A tryptophan on a loop is the most distinctive residue of this site on the YHS domain-containing (seleno)protein from Aestuariivivens sediminis. The binder is a 125-residue nanobody, numbered sequentially along its chain rather than by an antibody scheme. All structures and binding changes described here are computed predictions, not experimental observations.

Target sequence: MKLVNFLFVLLSIPALCQTLDYNSKKGLAVEGYDVVSYFNNEPKKGLKKFAIHVDNITYLFSSKENLISFRDNPEKYMPQYGGYCAYAVALKGKKVSIDPKTYKIIHDKLYLFYKGWGANTLDLWNEENEEIVLNKGDKNWHIIQFKK

Starting nanobody: QVQLQESGGGLVQAGGSLRLSCAASGRTLSRYAVGWFRQAPGKEREFVAAISPTGDETKYVDSVKGRFTISRDNSKNTVYLEMNSLKPEDTAVYYCGATVFVDPDRDIEDLVDYWGQGTQVTVSS

Predicted complex (target, then binder):
Amino acid sequence: MKLVNFLFVLLSIPALCQTLDYNSKKGLAVEGYDVVSYFNNEPKKGLKKFAIHVDNITYLFSSKENLISFRDNPEKYMPQYGGYCAYAVALKGKKVSIDPKTYKIIHDKLYLFYKGWGANTLDLWNEENEEIVLNKGDKNWHIIQFKK
Amino acid sequence: QVQLQESGGGLVQAGGSLRLSCAASGRTLSRYAVGWFRQAPGKEREFVAAISPTGDETKYVDSVKGRFTISRDNSKNTVYLEMNSLKPEDTAVYYCGATVFVDPDRDIEDLVDYWGQGTQVTVSS
């Protein structure tokens, strides 16, 4: 009885083995950028004194006001697709790191993008039909959203 | 879709030289980083060299540094691997692979979107 419940929790643990995956570096979301600040089109580095911890990931904020805004409505401000590159999720079904300064606000949600080695995936994203790639990204994220 | 075709492989004596080409059809390569990989018989495929989309950044595995040079000509939609001072241990099938991502936290091979079919390089002693 108890072992079956434990095994059901562990083996049917698509829920226990299915913890949501979030992109982080050294435990910081978005390399320490204030996720609220993107919605003012002025992304800023957060301060250690303004921190919220979610699932072993630290979100830093540039002001007390922004910390409170995130605390009160985290789903508004959290980057879509776990903070992974939106182009990679939508077009490739893959989790790729991002450049914190390469972003887009679409339908009041934050999307982040890879930029490096002369490639800018926000530029590539903007060459696609945005609603089509958003639908692909939403579908693909549903499939890959959990930690392996 | 990008379709890649390698060429320029063959048989060469140790100390000799070869130039591999990776030509693309379909979409242009100009937005892709391109890597060369090789697989010797009975071994896993390994990274050899990579070049950024604009050609201004390159990477090499240590065993080929100073001997191999990766370059690109985006007007010809082609990436090259010049291989000098070839050794028997360079014998392998050489593949090119294209990706828009070079993620320092992941192997480049995991991010390759389009692979060529490979070209054989054989270096005799």
């Amino acid at each position: 009885m108890k072992l079956v419940n434990f095994l059901f929790v562990l083996l049917s643990i698509p829920a226990l083995c299915q913890t949501l995956d979030y992109n982080s570096k050294k435990g910081l979301a978005v390399e320490g950028y204030d996720v609220v600040s993107y919605f003012n089109n002025e992304p800023k580095k957060g301060l250690k004194k303004f921190a919220i911890h979610v699932d072993n990931i630290t979100y830093l904020f540039s002001s007390k006001e922004n910390l409170i805004s995130f605390r009160d409505n985290p789903e508004k401000y959290m980057p879509q697709y776990g903070g992974y590159c939106a182009y990679a999720v939508a077009l490739k079904g893959k989790k790729v790191s991002i450049d914190p300064k390469t972003y887009k606000i679409i339908h009041d949600k934050l999307y982040l993008f890879y930029k490096g080695w002369g490639a800018n995936t926000l530029d590539l994203w903007n060459e696609e039909n945005e609603e089509i790639v958003l639908n692909k990204g939403d579908k693909n994220w549903h499939i890959i959203q959990f930690k392996k | 879709q990008v379709q890649l075709q390698e060429s320029g492989g063959g048989l060469v004596q140790a100390g000799g030289s070869l130039r591999l080409s990776c030509a693309a059809s379909g979409r242009t390569l100009s937005r892709y980083a391109v890597g060369w990989f090789r697989q010797a018989p009975g071994k896993e495929r390994e990274f050899v060299a990579a070049i950024s989309p604009t050609g201004d950044e390159t990477k090499y595995v240590d065993s080929v540094k100073g001997r191999f040079t990766i370059s690109r000509d985006n007007s010809k939609n082609t990436v090259y691997l010049e291989m000098n001072s070839l050794k028997p241990e360079d014998t392998a099938v050489y593949y090119c692979g294209a990706t828009v991502f070079v993620d320092p936290d992941r192997d480049i091979e995991d991010l390759v979107d389009y692979w060529g079919q490979g070209t054989q390089v054989t270096v005799s002693s």

At the start, the target's Trp117 is surrounded by side chains from all three CDRs. The nanobody's CDR3 also reaches a mostly hydrophobic pocket around Tyr87 and Tyr114, and a lysine-rich stretch from Lys92 to Ser97. Each candidate makes one edit to the baseline, meaning the best design so far.

The first candidate carries Asp105→Glu in CDR3, and its predicted affinity is about the same as the baseline's. Neither side chain keeps a steady contact with the target, so moving the carboxylate out by one carbon appears to matter little. Asp105 stays.

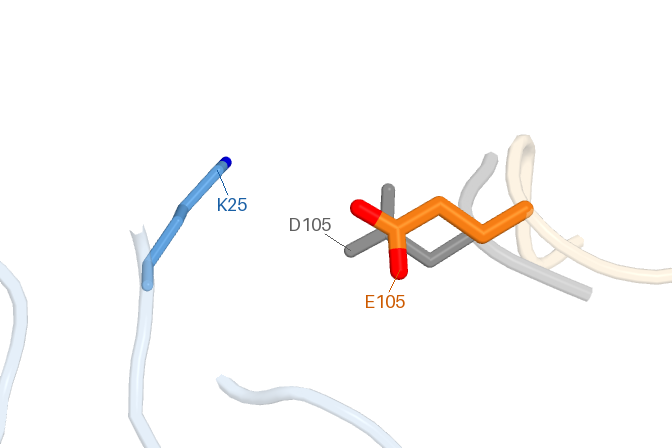
Asp105→Glu near the target's Lys25, with the old side chain in gray, the new one in orange and target residues in blue. Dashes in these pictures mark polar contacts in a single prediction; a bond that most other predictions lack is treated as absent in the text.

With Phe101→Trp in CDR3, the modelled complex is likely looser than the baseline's. Phenylalanine sits among the target's Tyr87, Ala88, Val96, Tyr114 and Thr121. The tryptophan variant cannot be placed reliably, so its contacts are unknown, but a fused double ring may be too large for this pocket. The edit is dropped.

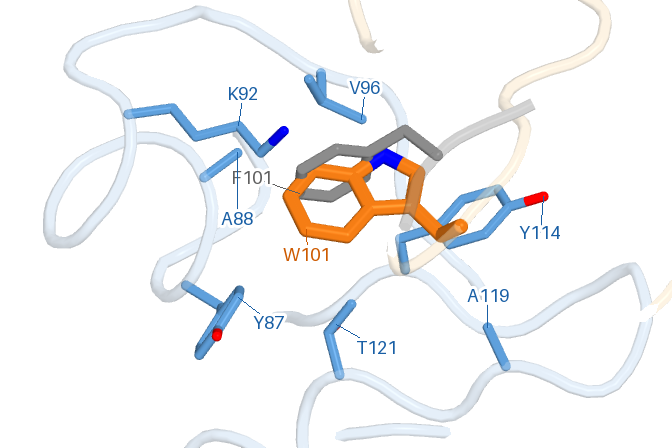
Phe101→Trp with target residues including Tyr87, Val96, Tyr114 and Thr121.

As far as predicted binding goes, Arg31→Asn in CDR1 is neutral. Arginine lies against the target's Leu124 and forms a salt bridge with Glu127, while the shorter asparagine holds neither contact. The ion pair seems to add little, as is common when water competes for both charges. The baseline keeps Arg31.

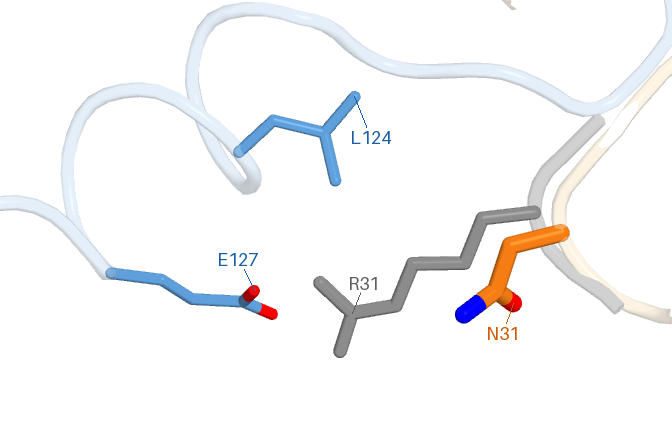
Arg31→Asn beside the target's Leu124 and Glu127.

Relative to the baseline, Glu57→Lys in CDR2 is predicted to bind better. Glutamate both rests against the target's Trp117 and hydrogen-bonds to it, whereas lysine keeps only the packing. The lost bond does not explain a gain. One possibility is that an acidic group is poorly suited to the electron-rich face of an indole. Lys57 joins the baseline.

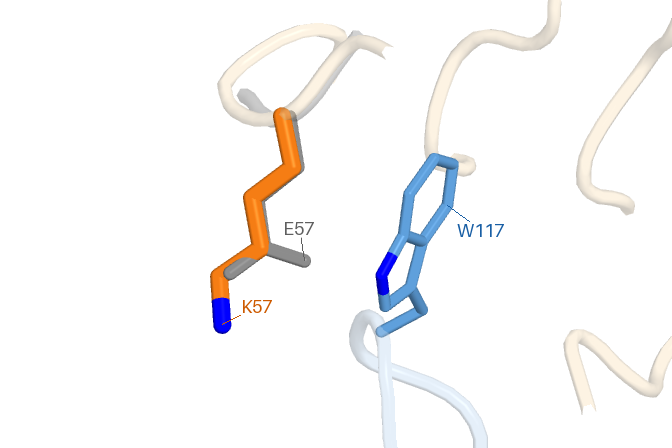
Glu57→Lys next to the target's Trp117.

The Ser52→Ile candidate, edited in CDR2, seemingly has lower predicted affinity than the baseline. The small serine lies directly against the target's Trp117, and with isoleucine the predicted arrangement is uncertain. A branched side chain may crowd the ring, however well its hydrophobic character would otherwise suit it. Ser52 is retained.

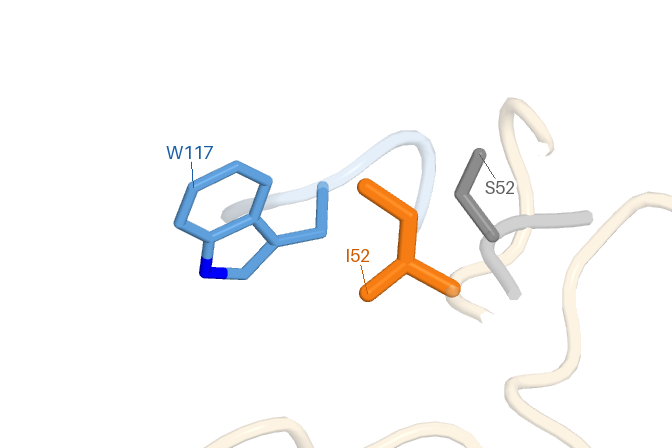
Ser52→Ile next to the target's Trp117.

The complex bearing Val102→Tyr in CDR3 is expected to be looser than with the baseline. Valine touches the target's Trp117 while its backbone hydrogen-bonds to Tyr114. No dependable structure emerges for the tyrosine variant. Plausibly the large ring cannot fit while the backbone stays in bonding position, and the baseline keeps valine.

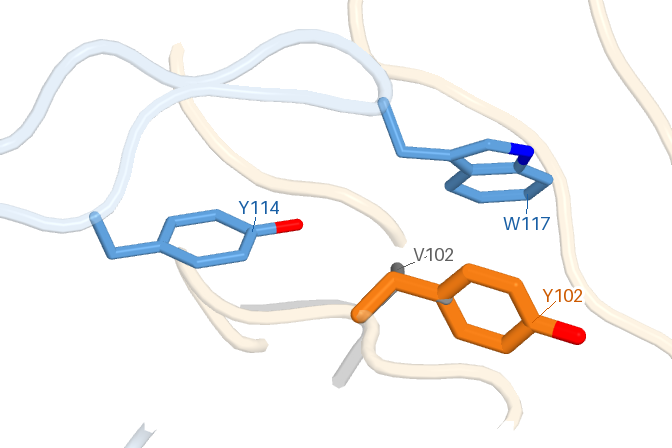
Val102→Tyr with the target's Tyr114 and Trp117.

For binding the target, Lys57→His in CDR2 is predicted to be neutral. Both side chains lean on the target's Trp117. Histidine is mostly uncharged at neutral pH, so the earlier gain here may owe more to removing glutamate's negative charge than to adding a positive one. Lys57 remains.

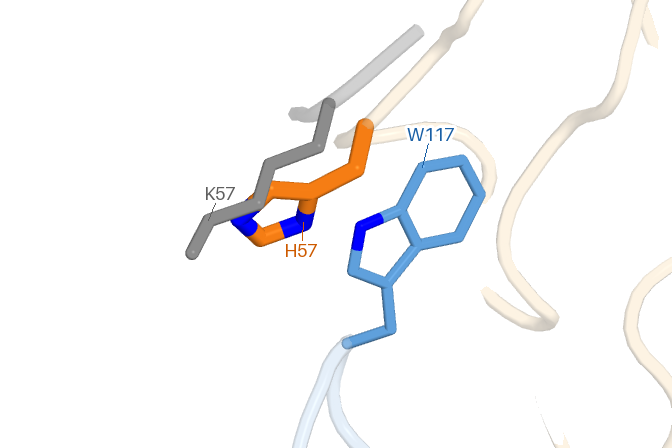
Lys57→His against the target's Trp117.

Compared with the baseline, Phe101→His in CDR3 is expected to bind far better. In this baseline phenylalanine touches the target's Lys92 as well as Tyr87, Ala88, Val96, Tyr114 and Thr121. Histidine keeps all of these neighbors and adds a hydrogen bond to Lys92.

The surrounding loop gains too. The nanobody's Thr99 and the backbone of its Leu111 now hydrogen-bond to Lys92, and its Val100 settles against Tyr87. A compact, flat ring with polar nitrogens seems to fill the pocket while helping CDR3 close around the lysine. His101 is carried forward.

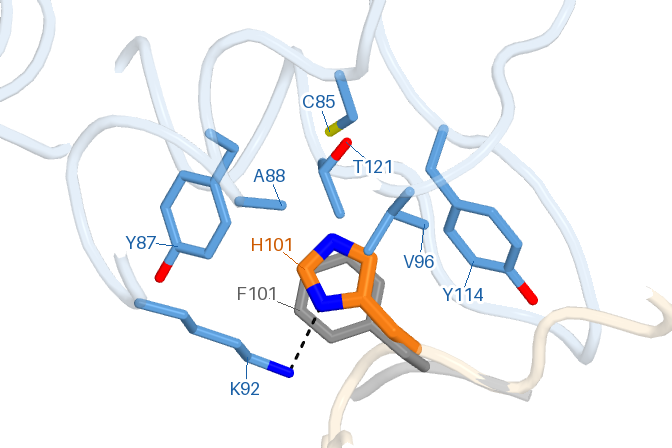
Phe101→His with target residues including Tyr87, Lys92, Val96 and Tyr114.

The predicted affinity of the Lys59→Arg candidate, at the end of CDR2, is much the same as the baseline's. Each residue lays a long, positively charged side chain against the target's Trp117, and the guanidinium group brings no new interaction. Lys59 stays.

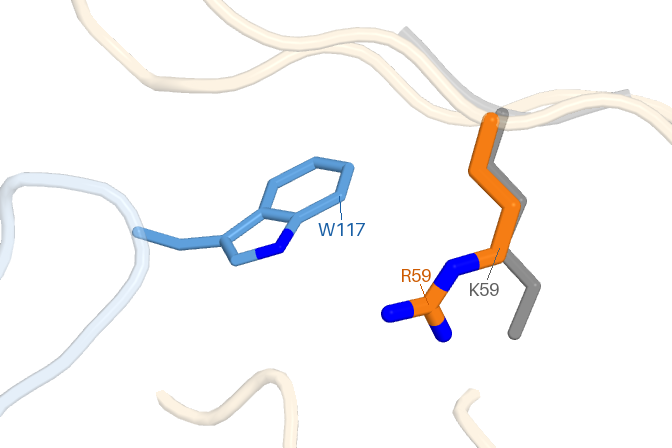
Lys59→Arg alongside the target's Trp117.

With Ile51→Thr in CDR2, the modelled complex is likely no different in strength from the baseline's. Either residue only grazes the target's Trp117, which probably explains why a smaller, more polar side chain goes unnoticed. The edit is not adopted.

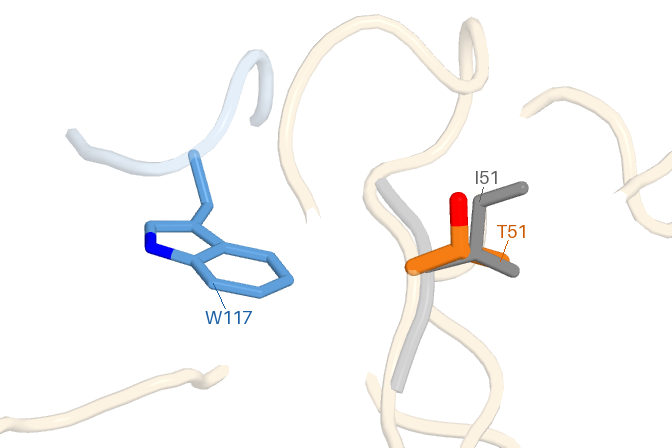
Ile51→Thr near the target's Trp117.

In terms of modelled binding, Pro53→Leu in CDR2 is beneficial. Proline has only marginal contact with the target's Trp117. Leucine forms a backbone-to-backbone hydrogen bond with that residue and covers the adjacent Gly118 and Ala119.

Replacing proline frees a backbone NH and relaxes a constraint on the loop, either of which could enable the bond. The small target residues also leave room for an aliphatic side chain to approach. Leu53 enters the baseline.

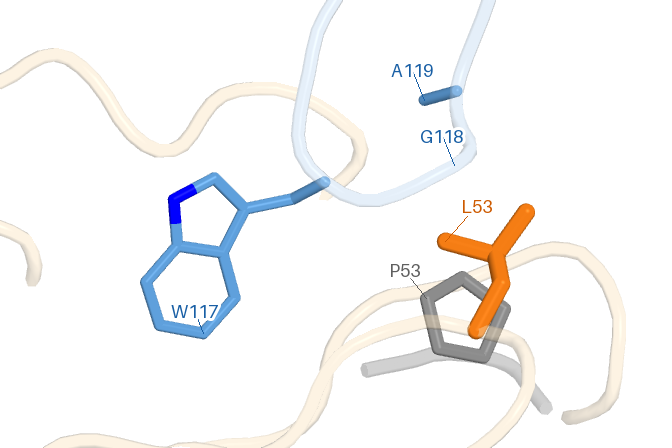
Pro53→Leu with the target's Trp117, Gly118 and Ala119.

Relative to the baseline, His101→Met in CDR3 is predicted to bind far worse. Methionine touches the same pocket residues as histidine but cannot reproduce its hydrogen bond to the target's Lys92. The nanobody's Thr99 also loses its bond to Lys92, and Val100 leaves Tyr87. Filling the space is apparently not enough without the polar ring, so His101 is kept.

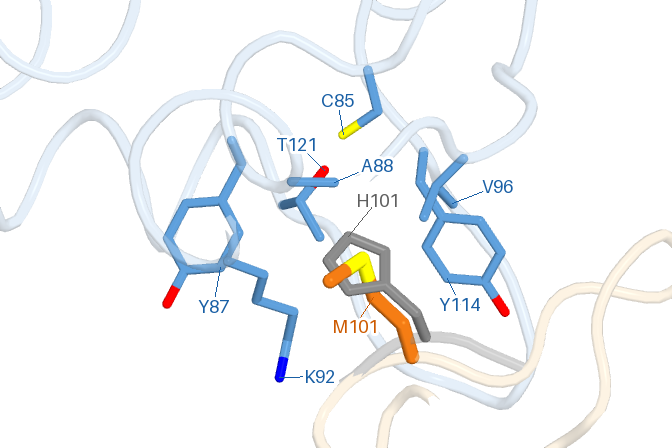
His101→Met with target residues including Tyr87, Ala88, Lys92 and Tyr114.

At the same position, His101→Leu gives a predicted affinity far below the baseline's. Leucine still touches the target's Lys92, Tyr114 and Thr121, but no longer reaches Tyr87, Ala88 or Val96. The hydrogen bonds to Lys92 from position 101 and Thr99 disappear, and the nanobody's Asp103 stops resting against Ser97.

A new contact between the nanobody's Arg106 and the target's Val96 evidently does not compensate. Leucine seems to supply neither histidine's shape nor its polarity, and the edit is discarded.

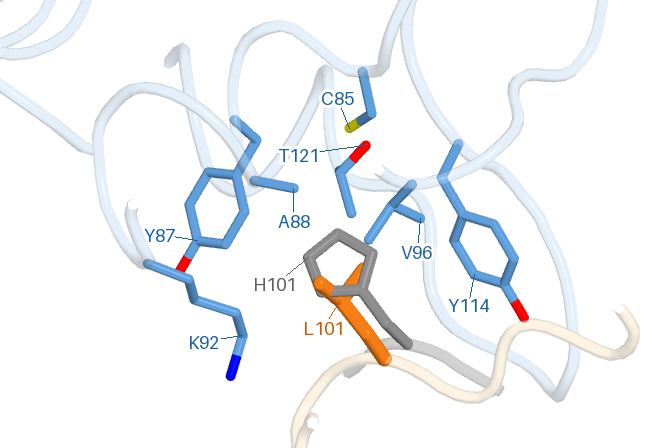
His101→Leu with target residues including Tyr87, Lys92, Tyr114 and Thr121.

The complex formed with Arg106→Trp in CDR3 is expected to be looser than the baseline's. Arginine hydrogen-bonds to the backbone of the target's Lys95, although this brings it near the positive charge of Lys94. Tryptophan removes that repulsion but finds no lasting contact.

Elsewhere, the nanobody's Thr99 loses its bond to Lys92, and Asp103 loses both its contact with Val96 and its bond to the Ser97 backbone. Arginine's role in holding the loop therefore seems to outweigh its awkward charge. Arg106 stays.

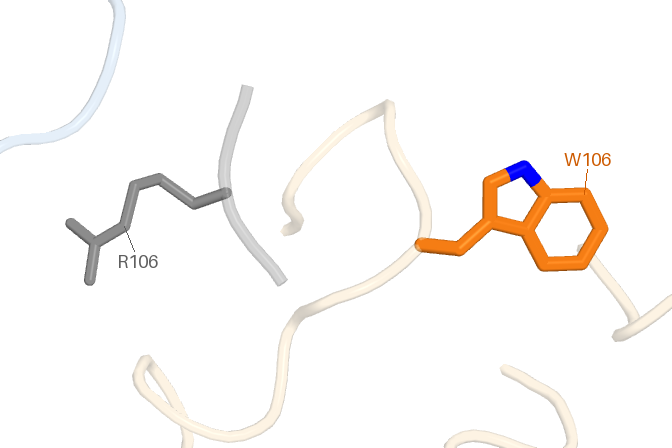
Arg106→Trp, with the old binder laid onto the new pose and no target residue close enough to be drawn.

As far as computed binding goes, Ala33→Ile in CDR1 is beneficial. Alanine touches the target's Trp117 in the starting design but has no steady contact in the current baseline. Isoleucine reaches both Trp117 and Ala119, presumably filling a hydrophobic gap that a methyl group leaves open. Ile33 becomes part of the baseline.

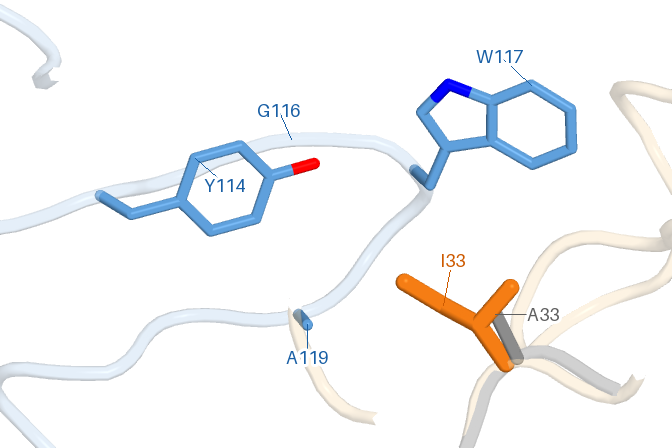
Ala33→Ile with the target's Tyr114, Gly116, Trp117 and Ala119.

Against the baseline, Ile33→Phe in CDR1 is predicted to bind far worse. Isoleucine fits against the target's Trp117 and Ala119, whereas the phenylalanine variant yields no trustworthy placement. The gap may accept a branched aliphatic group yet be too tight for a rigid benzene ring. Ile33 is retained.

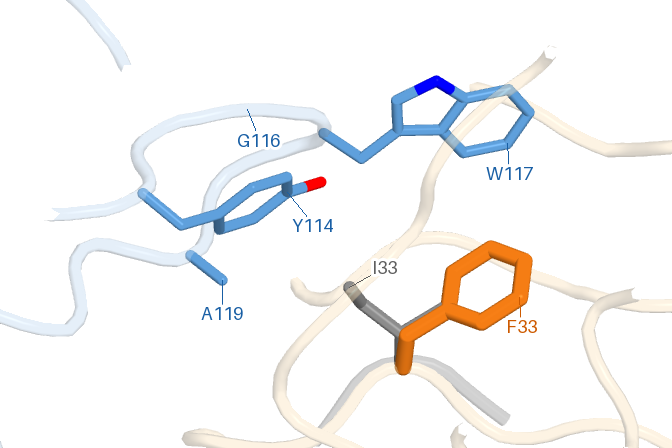
Ile33→Phe with the target's Tyr114, Gly116, Trp117 and Ala119.

The Ile33→Pro candidate, also in CDR1, seemingly has lower computed affinity than the baseline. Proline touches the target's Trp117 and Ala119 just as isoleucine does, so the contacts alone do not explain the loss. It may fill the space less fully or strain the local backbone. The baseline keeps isoleucine.

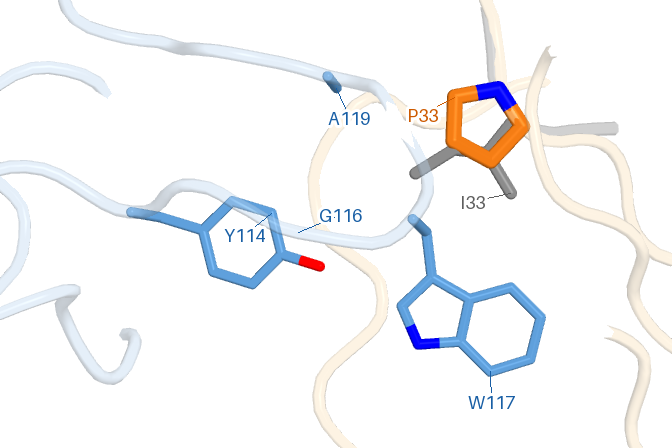
Ile33→Pro with the target's Tyr114, Gly116, Trp117 and Ala119.

The best design overall combines Ala33→Ile, Pro53→Leu, Glu57→Lys and Phe101→His. It is predicted to bind far better than the starting nanobody, and its interface is modelled with confidence.

Final nanobody: QVQLQESGGGLVQAGGSLRLSCAASGRTLSRYIVGWFRQAPGKEREFVAAISLTGDKTKYVDSVKGRFTISRDNSKNTVYLEMNSLKPEDTAVYYCGATVHVDPDRDIEDLVDYWGQGTQVTVSS

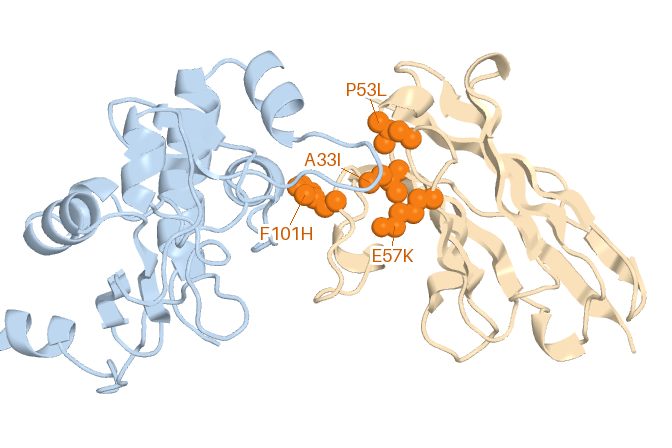
The whole final complex, with the target in pale blue, the binder in pale orange and the side chains that differ from the start as orange spheres.

Around the target's Trp117, the predictions favor side chains closely matched to the available space. The nanobody does best with isoleucine at 33 and leucine at 53, which extend the contact to Ala119, and with compact residues at 52 and 102. Lysine or histidine is preferred to glutamate at 57, and lysine or arginine serves at 59. Substitutions to avoid are aromatic rings at 33 and 102, isoleucine at 52, and proline at 33 or 53.

In the pocket by the target's Tyr87 and Tyr114, the predictions strongly favor histidine at nanobody position 101, where it combines close packing with a hydrogen bond to Lys92. Tryptophan, methionine and leucine are all poor choices there. The nanobody's Thr99, Leu111 backbone and Asp113 complete the polar network around Lys92, while Asp103 and Arg106 hold the neighboring target loop, and Arg106 is best not traded for tryptophan. Positions 31, 51 and 105 tolerate the edits tried. The predicted gains lie in snug packing around Trp117 and hydrogen bonding to Lys92.